The target was a HEAT repeat domain-containing protein, or possibly a single domain of it. Its site spanned several helices and adjoining loops, where aromatic side chains lay among numerous arginines.

Target sequence: MTDEEHTKPAARSFLSCATEVARLMDLGDAADVPEARRARHLAHAVREPLLERAHLPEEFFAPLLAAAVYDPDPSFCRWFVEPAVYVFGRRRVMTALLGYLRTGTDAEQAGAKRAWYCAHVPLRADRSPAYAPGGSRDPALDESRDVRDQWREALQGSVM

Starting minibinder, 91 residues: MREEELVEALARLLERGGTKREAIRLVRRFARERGDEDILERIEIFEQVPEVSASAIAAFPRVAVLSRSFRRRLKRRLRELGLPRYDEALR

Predicted starting complex, target first:
């Protein structure tokens, strides 16, 4: 009887994550698109609007990271990671992905690995004042060295 | 290796359906010759990604700190080779 009221959150899917990002962007949920293609359709629809915004409200951060982690295609999950890096900062994105790696489900850990690669995107001159045209180091990568060391340690597991 | 040589090598790799390992080898050589530790670190991270599509291989230069000019030239070269399907990956 008491177990009926203790429900776990519904498992997240790429579709549910992409739908939440589209809702935050005030875009439709693409209900007329066949379900099998809807998540990718929504991801494409939000891509340019997200990249064009210099600022995003704080409430966007967790949904963007979730969408990136649940996007099963390493070629395209960057479309959620890159806006988050540009707006909220590379260190913050990497710290969140480390959280997914340490405590996430198998699916979330796999997604964190895909998104982690995308989080090393070079800054763009038209999107970031930190861009260095001479191809020099990205300062935010230097400032995140401790998080990147912790990531490496988490991949190797505990030394006991 | 010069940047133009890397563009051609990657374009030819994608044309013949090359592997993630082959793409890594080309960019690692380029990075080692320049002492570019940022690119080398990104290669290490790319090695962690599970099996990837050809589109992910094409997108690798974007994350490996290769310039916007490099990506534009690679995209143009792939179009010349009859492979415009990589345009989105290189955006």
């Amino acid at each position: 009887m008491t177990d009926e009221e203790h429900t776990k959150p519904a498992a997240r899917s790429f579709l549910s994550c992409a739908t939440e990002v589209a809702r935050l962007m005030d875009l439709g949920d693409a209900a007329d698109v066949p379900e099998a293609r809807r998540a990718r359709h929504l991801a494409h629809a939000v891509r340019e609007p997200l990249l064009e915004r210099a600022h995003l409200p704080e409430e966007f951060f967790a949904p963007l990271l979730a969408a990136a982690v649940y996007d099963p295609d390493p070629s395209f999950c960057r479309w959620f990671v890159e806006p988050a890096v540009y707006v909220f900062g590379r260190r913050r994105v990497m710290t969140a992905l480390l959280g997914y790696l340490r405590t996430g489900t198998d699916a979330e850990q796999a997604g964190a690995k895909r998104a982690w690669y995308c989080a090393h995107v070079p800054l763009r001159a038209d999107r970031s004042p930190a861009y260095a045209p001479g191809g020099s180091r990205d300062p935010a990568l230097d400032e995140s060295r401790d998080v990147r060391d912790q990531w490496r340690e988490a991949l190797q597991g505990s030394v006991m | 290796m010069r940047e133009e040589e890397l563009v051609e090598a990657l374009a030819r790799l994608l044309e013949r359906g090359g592997t993630k390992r082959e793409a890594i080898r080309l960019v690692r050589r380029f990075a080692r010759e320049r002492g570019d530790e940022d690119i080398l670190e990104r290669i290490e991270i790319f090695e962690q990604v599970p099996e990837v599509s050809a589109s992910a291989i094409a997108a690798f230069p974007r994350v490996a700190v290769l310039s916007r000019s490099f990506r534009r030239r690679l995209k143009r070269r792939l179009r010349e080779l009859g492979l415009p399907r990589y345009d989105e990956a290189l955006r």

All structures and outcomes described here were predicted by computation, and none was tested by experiment. The starting binder met the target mainly through helices 3, 4 and 6. Each round made one or more replacements in the working design, meaning the best variant up to that point, and was judged against it.

In round 1, a quick pass on D38E with F46M predicted far weaker binding. In binder helix 3, Asp38 had formed a salt bridge with target Arg137, and Phe46 had rested against target Tyr117. The variant could not be placed reliably on the target, and the loss could not be assigned to either replacement alone. Both were dropped.

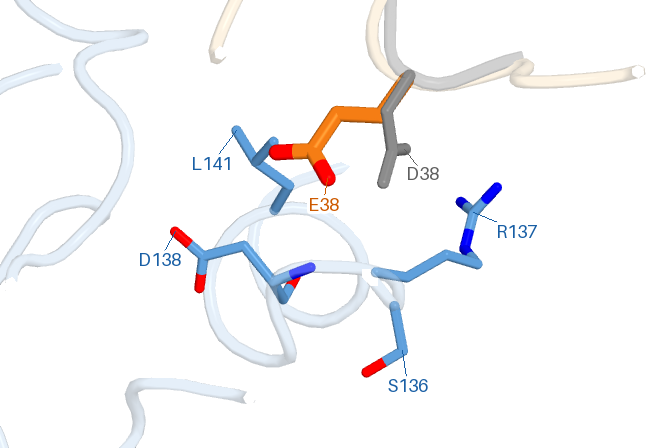
D38E near target Arg137, Asp138 and Leu141, with the old side chain in gray, the new one in orange and target residues in blue. Throughout, dashed lines are the polar contacts of just the one model drawn; the text follows the consensus of the predictions, so the two can differ.

Once Q48H was made in round 2, the modelled interaction stayed about as strong as before. Gln48, in binder helix 3, had hydrogen-bonded to target Trp151 and touched target Leu155. Histidine kept only the leucine contact, suggesting that the hydrogen bond was dispensable. Gln48 was retained.

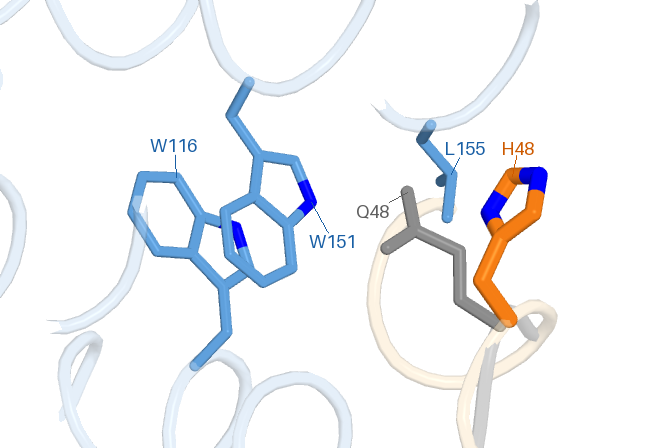
Q48H beside target Trp116, Trp151 and Leu155.

With F46Y in round 3, the complex was predicted to be more loosely bound. Tyrosine added only a hydroxyl to the ring that had met target Tyr117, yet no dependable binding arrangement emerged. The position may have had little tolerance for extra bulk or polarity, and the working design was unchanged.

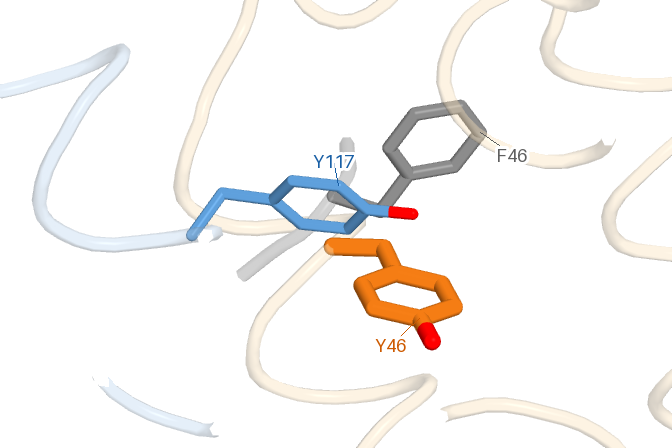
F46Y next to target Tyr117.

With F46W in round 4, the binder was expected to hold the target less firmly. Its placement was again uncertain, so the fate of the contact with target Tyr117 was unknown. Aromatic character alone seemed insufficient, perhaps because the larger indole fitted poorly. Phe46 stayed in the binder.

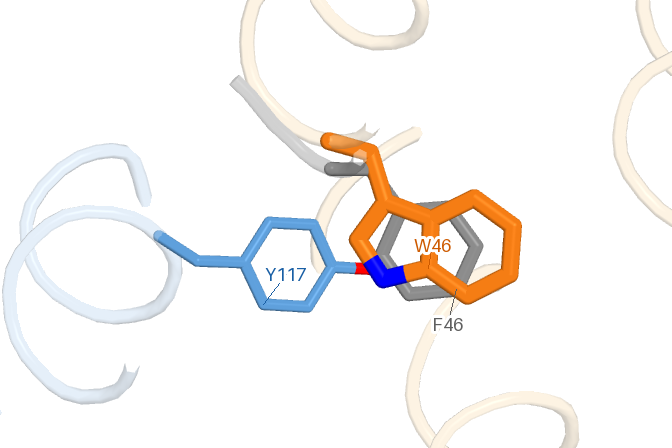
F46W with target Tyr117.

In round 5, A89V produced computed binding about equivalent to that of the working design. Ala89, in binder helix 6, had only grazed target Arg78. Valine lay against target Ser75 and Phe76 and made a backbone hydrogen bond to Arg78, while binder Val49 gained contact with target Arg114. These additions brought no evident benefit, and the replacement was not adopted in this round.

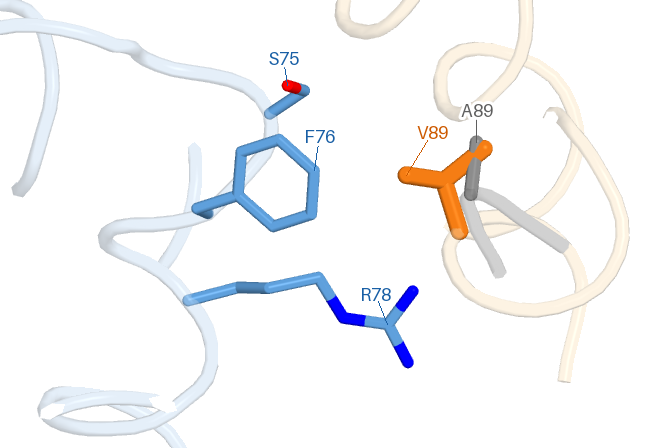
A89V near target Ser75, Phe76 and Arg78.

With F46D in round 6, the binder appeared in the prediction to bind far less tightly. No reliable bound structure was obtained. Aspartate removed the ring that had met target Tyr117 and introduced a charge, which would probably be costly to bury there. The replacement was discarded.

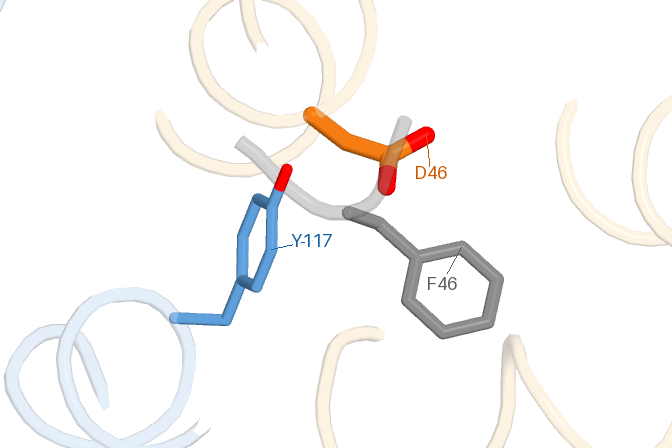
F46D alongside target Tyr117.

In round 7, evaluation of D38E with E41R predicted weaker binding. Binder Asp38 and Glu41, both in helix 3, had formed salt bridges with target Arg137 and Arg148, respectively. An arginine facing Arg148 could have turned attraction into repulsion, but the variant's position was uncertain and neither replacement was tested alone. Neither was kept.

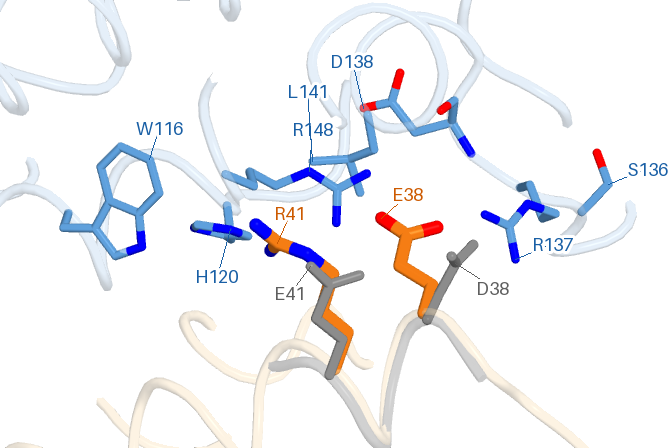
D38E and E41R among target His120, Arg137, Leu141 and Arg148.

Once I45A was made in round 8, the predicted interaction was greatly strengthened. In binder helix 3, alanine sat against target Tyr117 and His120, as isoleucine had. Nearby, binder Asp38 reached target Leu141, and binder Glu41 and Arg42 gained salt bridges to target Arg152 and Asp138, respectively, although binder Val65 lost contact with target Pro122. The branched isoleucine may have propped the helix away from the target, whereas a methyl group let it settle. I45A entered the working design.

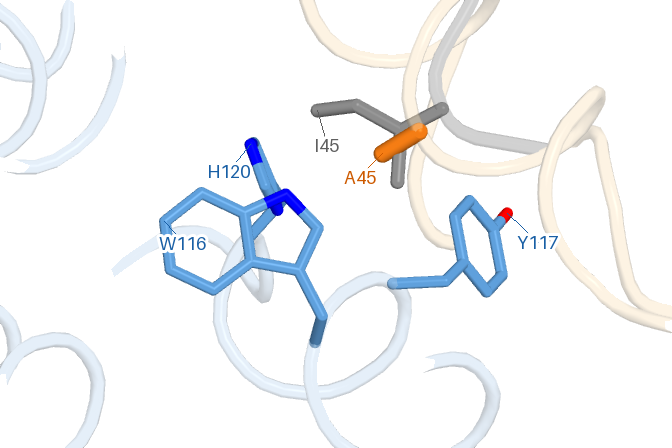
I45A facing target Trp116, Tyr117 and His120.

With R62W in round 9, the modelled complex seemed about as tightly bound. Arg62, in binder helix 4, had paired with target Glu82 while lying near the like charges of target Arg78 and Arg124. Tryptophan only skimmed those arginines, and binder Val63 lost contact with target His120. Lost attraction and relieved repulsion may have cancelled, and Arg62 remained.

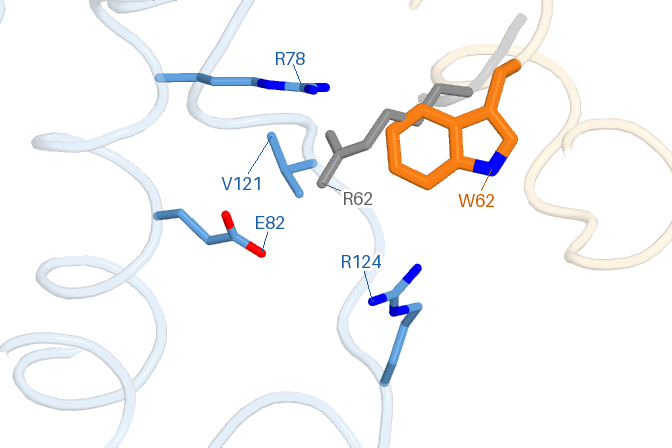
R62W near target Arg78, Glu82 and Arg124.

With Q48N in round 10, the binder was predicted to hold the target about as firmly. The shorter amide gave up the hydrogen bond to target Trp151 and made only marginal contact with target Lys113 and Leu155. As with histidine, the loss seemed to cost little. The working design kept glutamine.

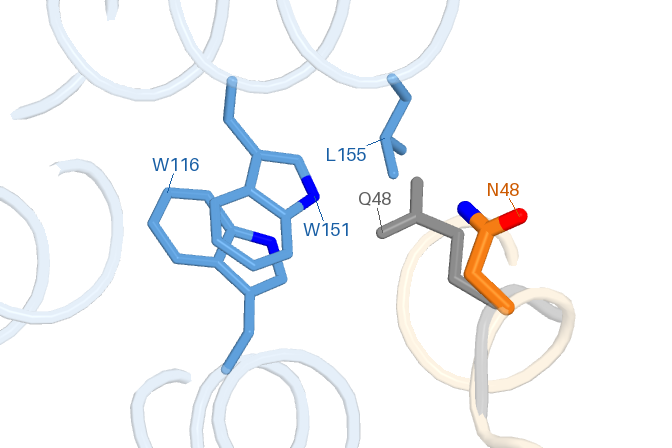
Q48N with target Trp116, Trp151 and Leu155.

In round 11, A64Q yielded essentially equivalent predicted binding. Ala64, in binder helix 4, had scarcely reached target Tyr117, and glutamine merely brushed that residue and target Pro122. Binder Glu44 also lost contact with target Arg152. Position 64 appeared peripheral, and the replacement was not carried forward.

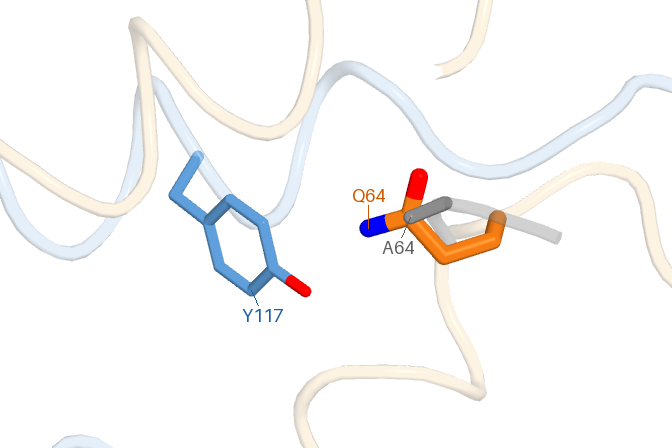
A64Q near target Tyr117.

With F46W and A59W in round 12, the modelled binder appeared to bind far less tightly. Binder Trp46 preserved the contact with target Tyr117. In binder helix 4, Ala59 had hardly touched that tyrosine, whereas Trp59 pressed against target Ser75, Arg78, Tyr117 and Cys118 and hydrogen-bonded to the backbone of target Pro74. The added contacts did not explain the loss, though two indoles may have crowded Tyr117. F46W had already been unfavorable alone, so the role of A59W remained unclear. Both were rejected.

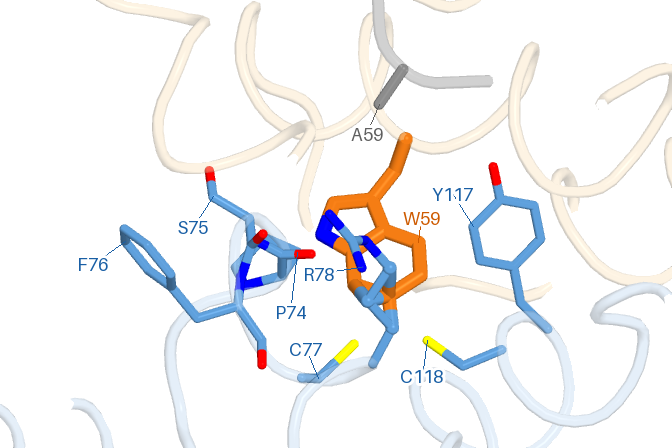
A59W among target Pro74, Ser75, Arg78, Tyr117 and Cys118.

In round 13, a check of E41L with A45S predicted little change in binding. Binder Leu41 traded the salt bridges with target Arg148 and Arg152 for packing against target Leu141 and Arg148. Binder Ser45 kept alanine's contacts with target Tyr117 and His120. An uncharged residue at 41 and another small one at 45 thus seemed tolerated, although opposing effects could have been masked. The pair was not retained.

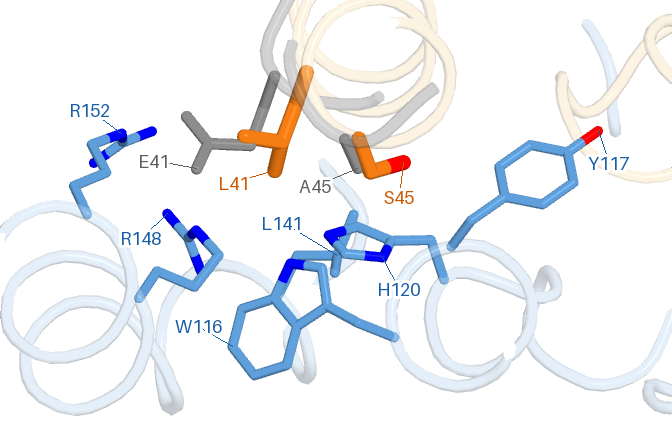
E41L and A45S beside target Tyr117, His120, Leu141, Arg148 and Arg152.

Once A89V was made again in round 14, the computed interaction was strengthened. Binder Ala89 had lacked any persistent target contact, while valine again met target Ser75 and Phe76 and formed a backbone hydrogen bond to Arg78. Binder Arg91 gained a salt bridge with target Glu48, and binder Glu44 lost contact with target Arg152. Only I45A distinguished this variant from that of round 5, so the benefit may have depended on how helix 3 was seated. A89V joined the working design.

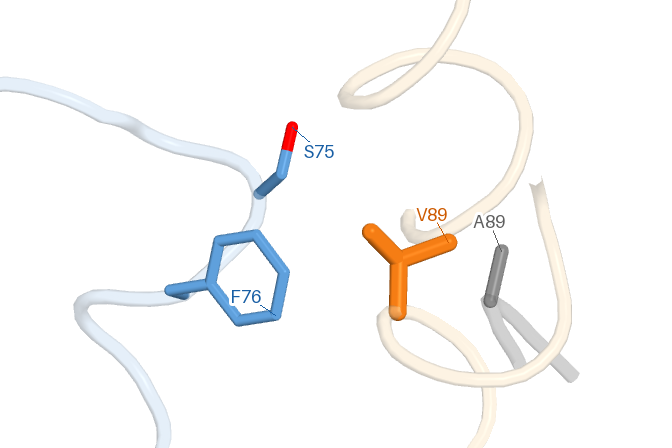
A89V next to target Ser75 and Phe76.

With E41T and L66G in round 15, the complex was predicted to be more tightly bound. Binder Thr41 exchanged the salt bridges to target Arg148 and Arg152 for packing against target Leu141 and Arg148, much as leucine had. In a binder loop, Gly66 gave up most of Leu66's contact with target Pro122, which binder Arg42 now touched. Binder Asp38 lost its salt bridge to target Arg137. A compact threonine or a more flexible loop might have eased the fit, but their contributions were not separated. Both were kept.

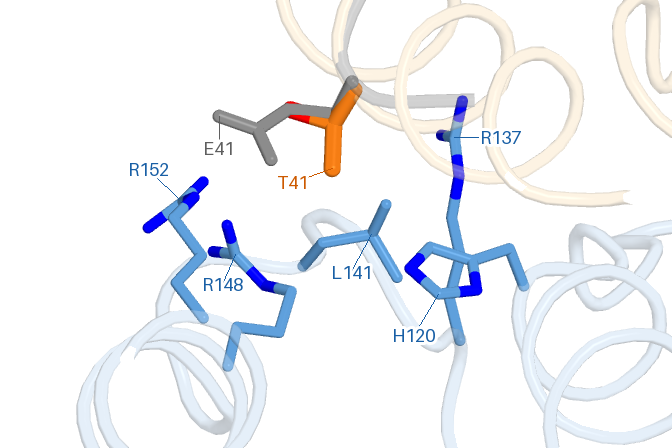
E41T near target Leu141, Arg148 and Arg152.

The best design overall carried E41T, I45A, L66G and A89V. It was predicted to bind far better than the starting binder, and its interface was modelled with confidence.

Final sequence: MREEELVEALARLLERGGTKREAIRLVRRFARERGDEDILTRIEAFEQVPEVSASAIAAFPRVAVGSRSFRRRLKRRLRELGLPRYDEVLR

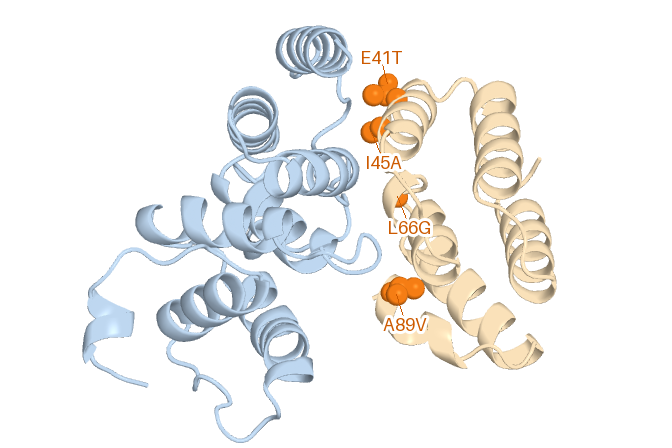
The whole final complex, with the target in pale blue, the binder in pale orange and side chains that differ from the start as orange spheres.

Taken together, the predictions favored a binder fitted closely around target Tyr117 and His120. The clearest preferences were for a small side chain at binder position 45, where alanine far outperformed isoleucine, and for phenylalanine at 46. Binder Val49, Phe60 and Val63 completed the nonpolar surroundings of Tyr117 but were never varied. With Ala45 present, valine was favored at binder position 89, against target Ser75 and Phe76, and binder Thr41 and Gly66 were favored as a pair. Binder positions 48, 62 and 64 were indifferent to the replacements tried.

The predictions argued against tyrosine, tryptophan or aspartate at binder position 46, and against the pairs D38E with F46M, D38E with E41R, and F46W with A59W. Despite the site's many arginines, several salt bridges appeared expendable, and a good fit at the aromatic center seemed to matter more to predicted binding than additional contacts did.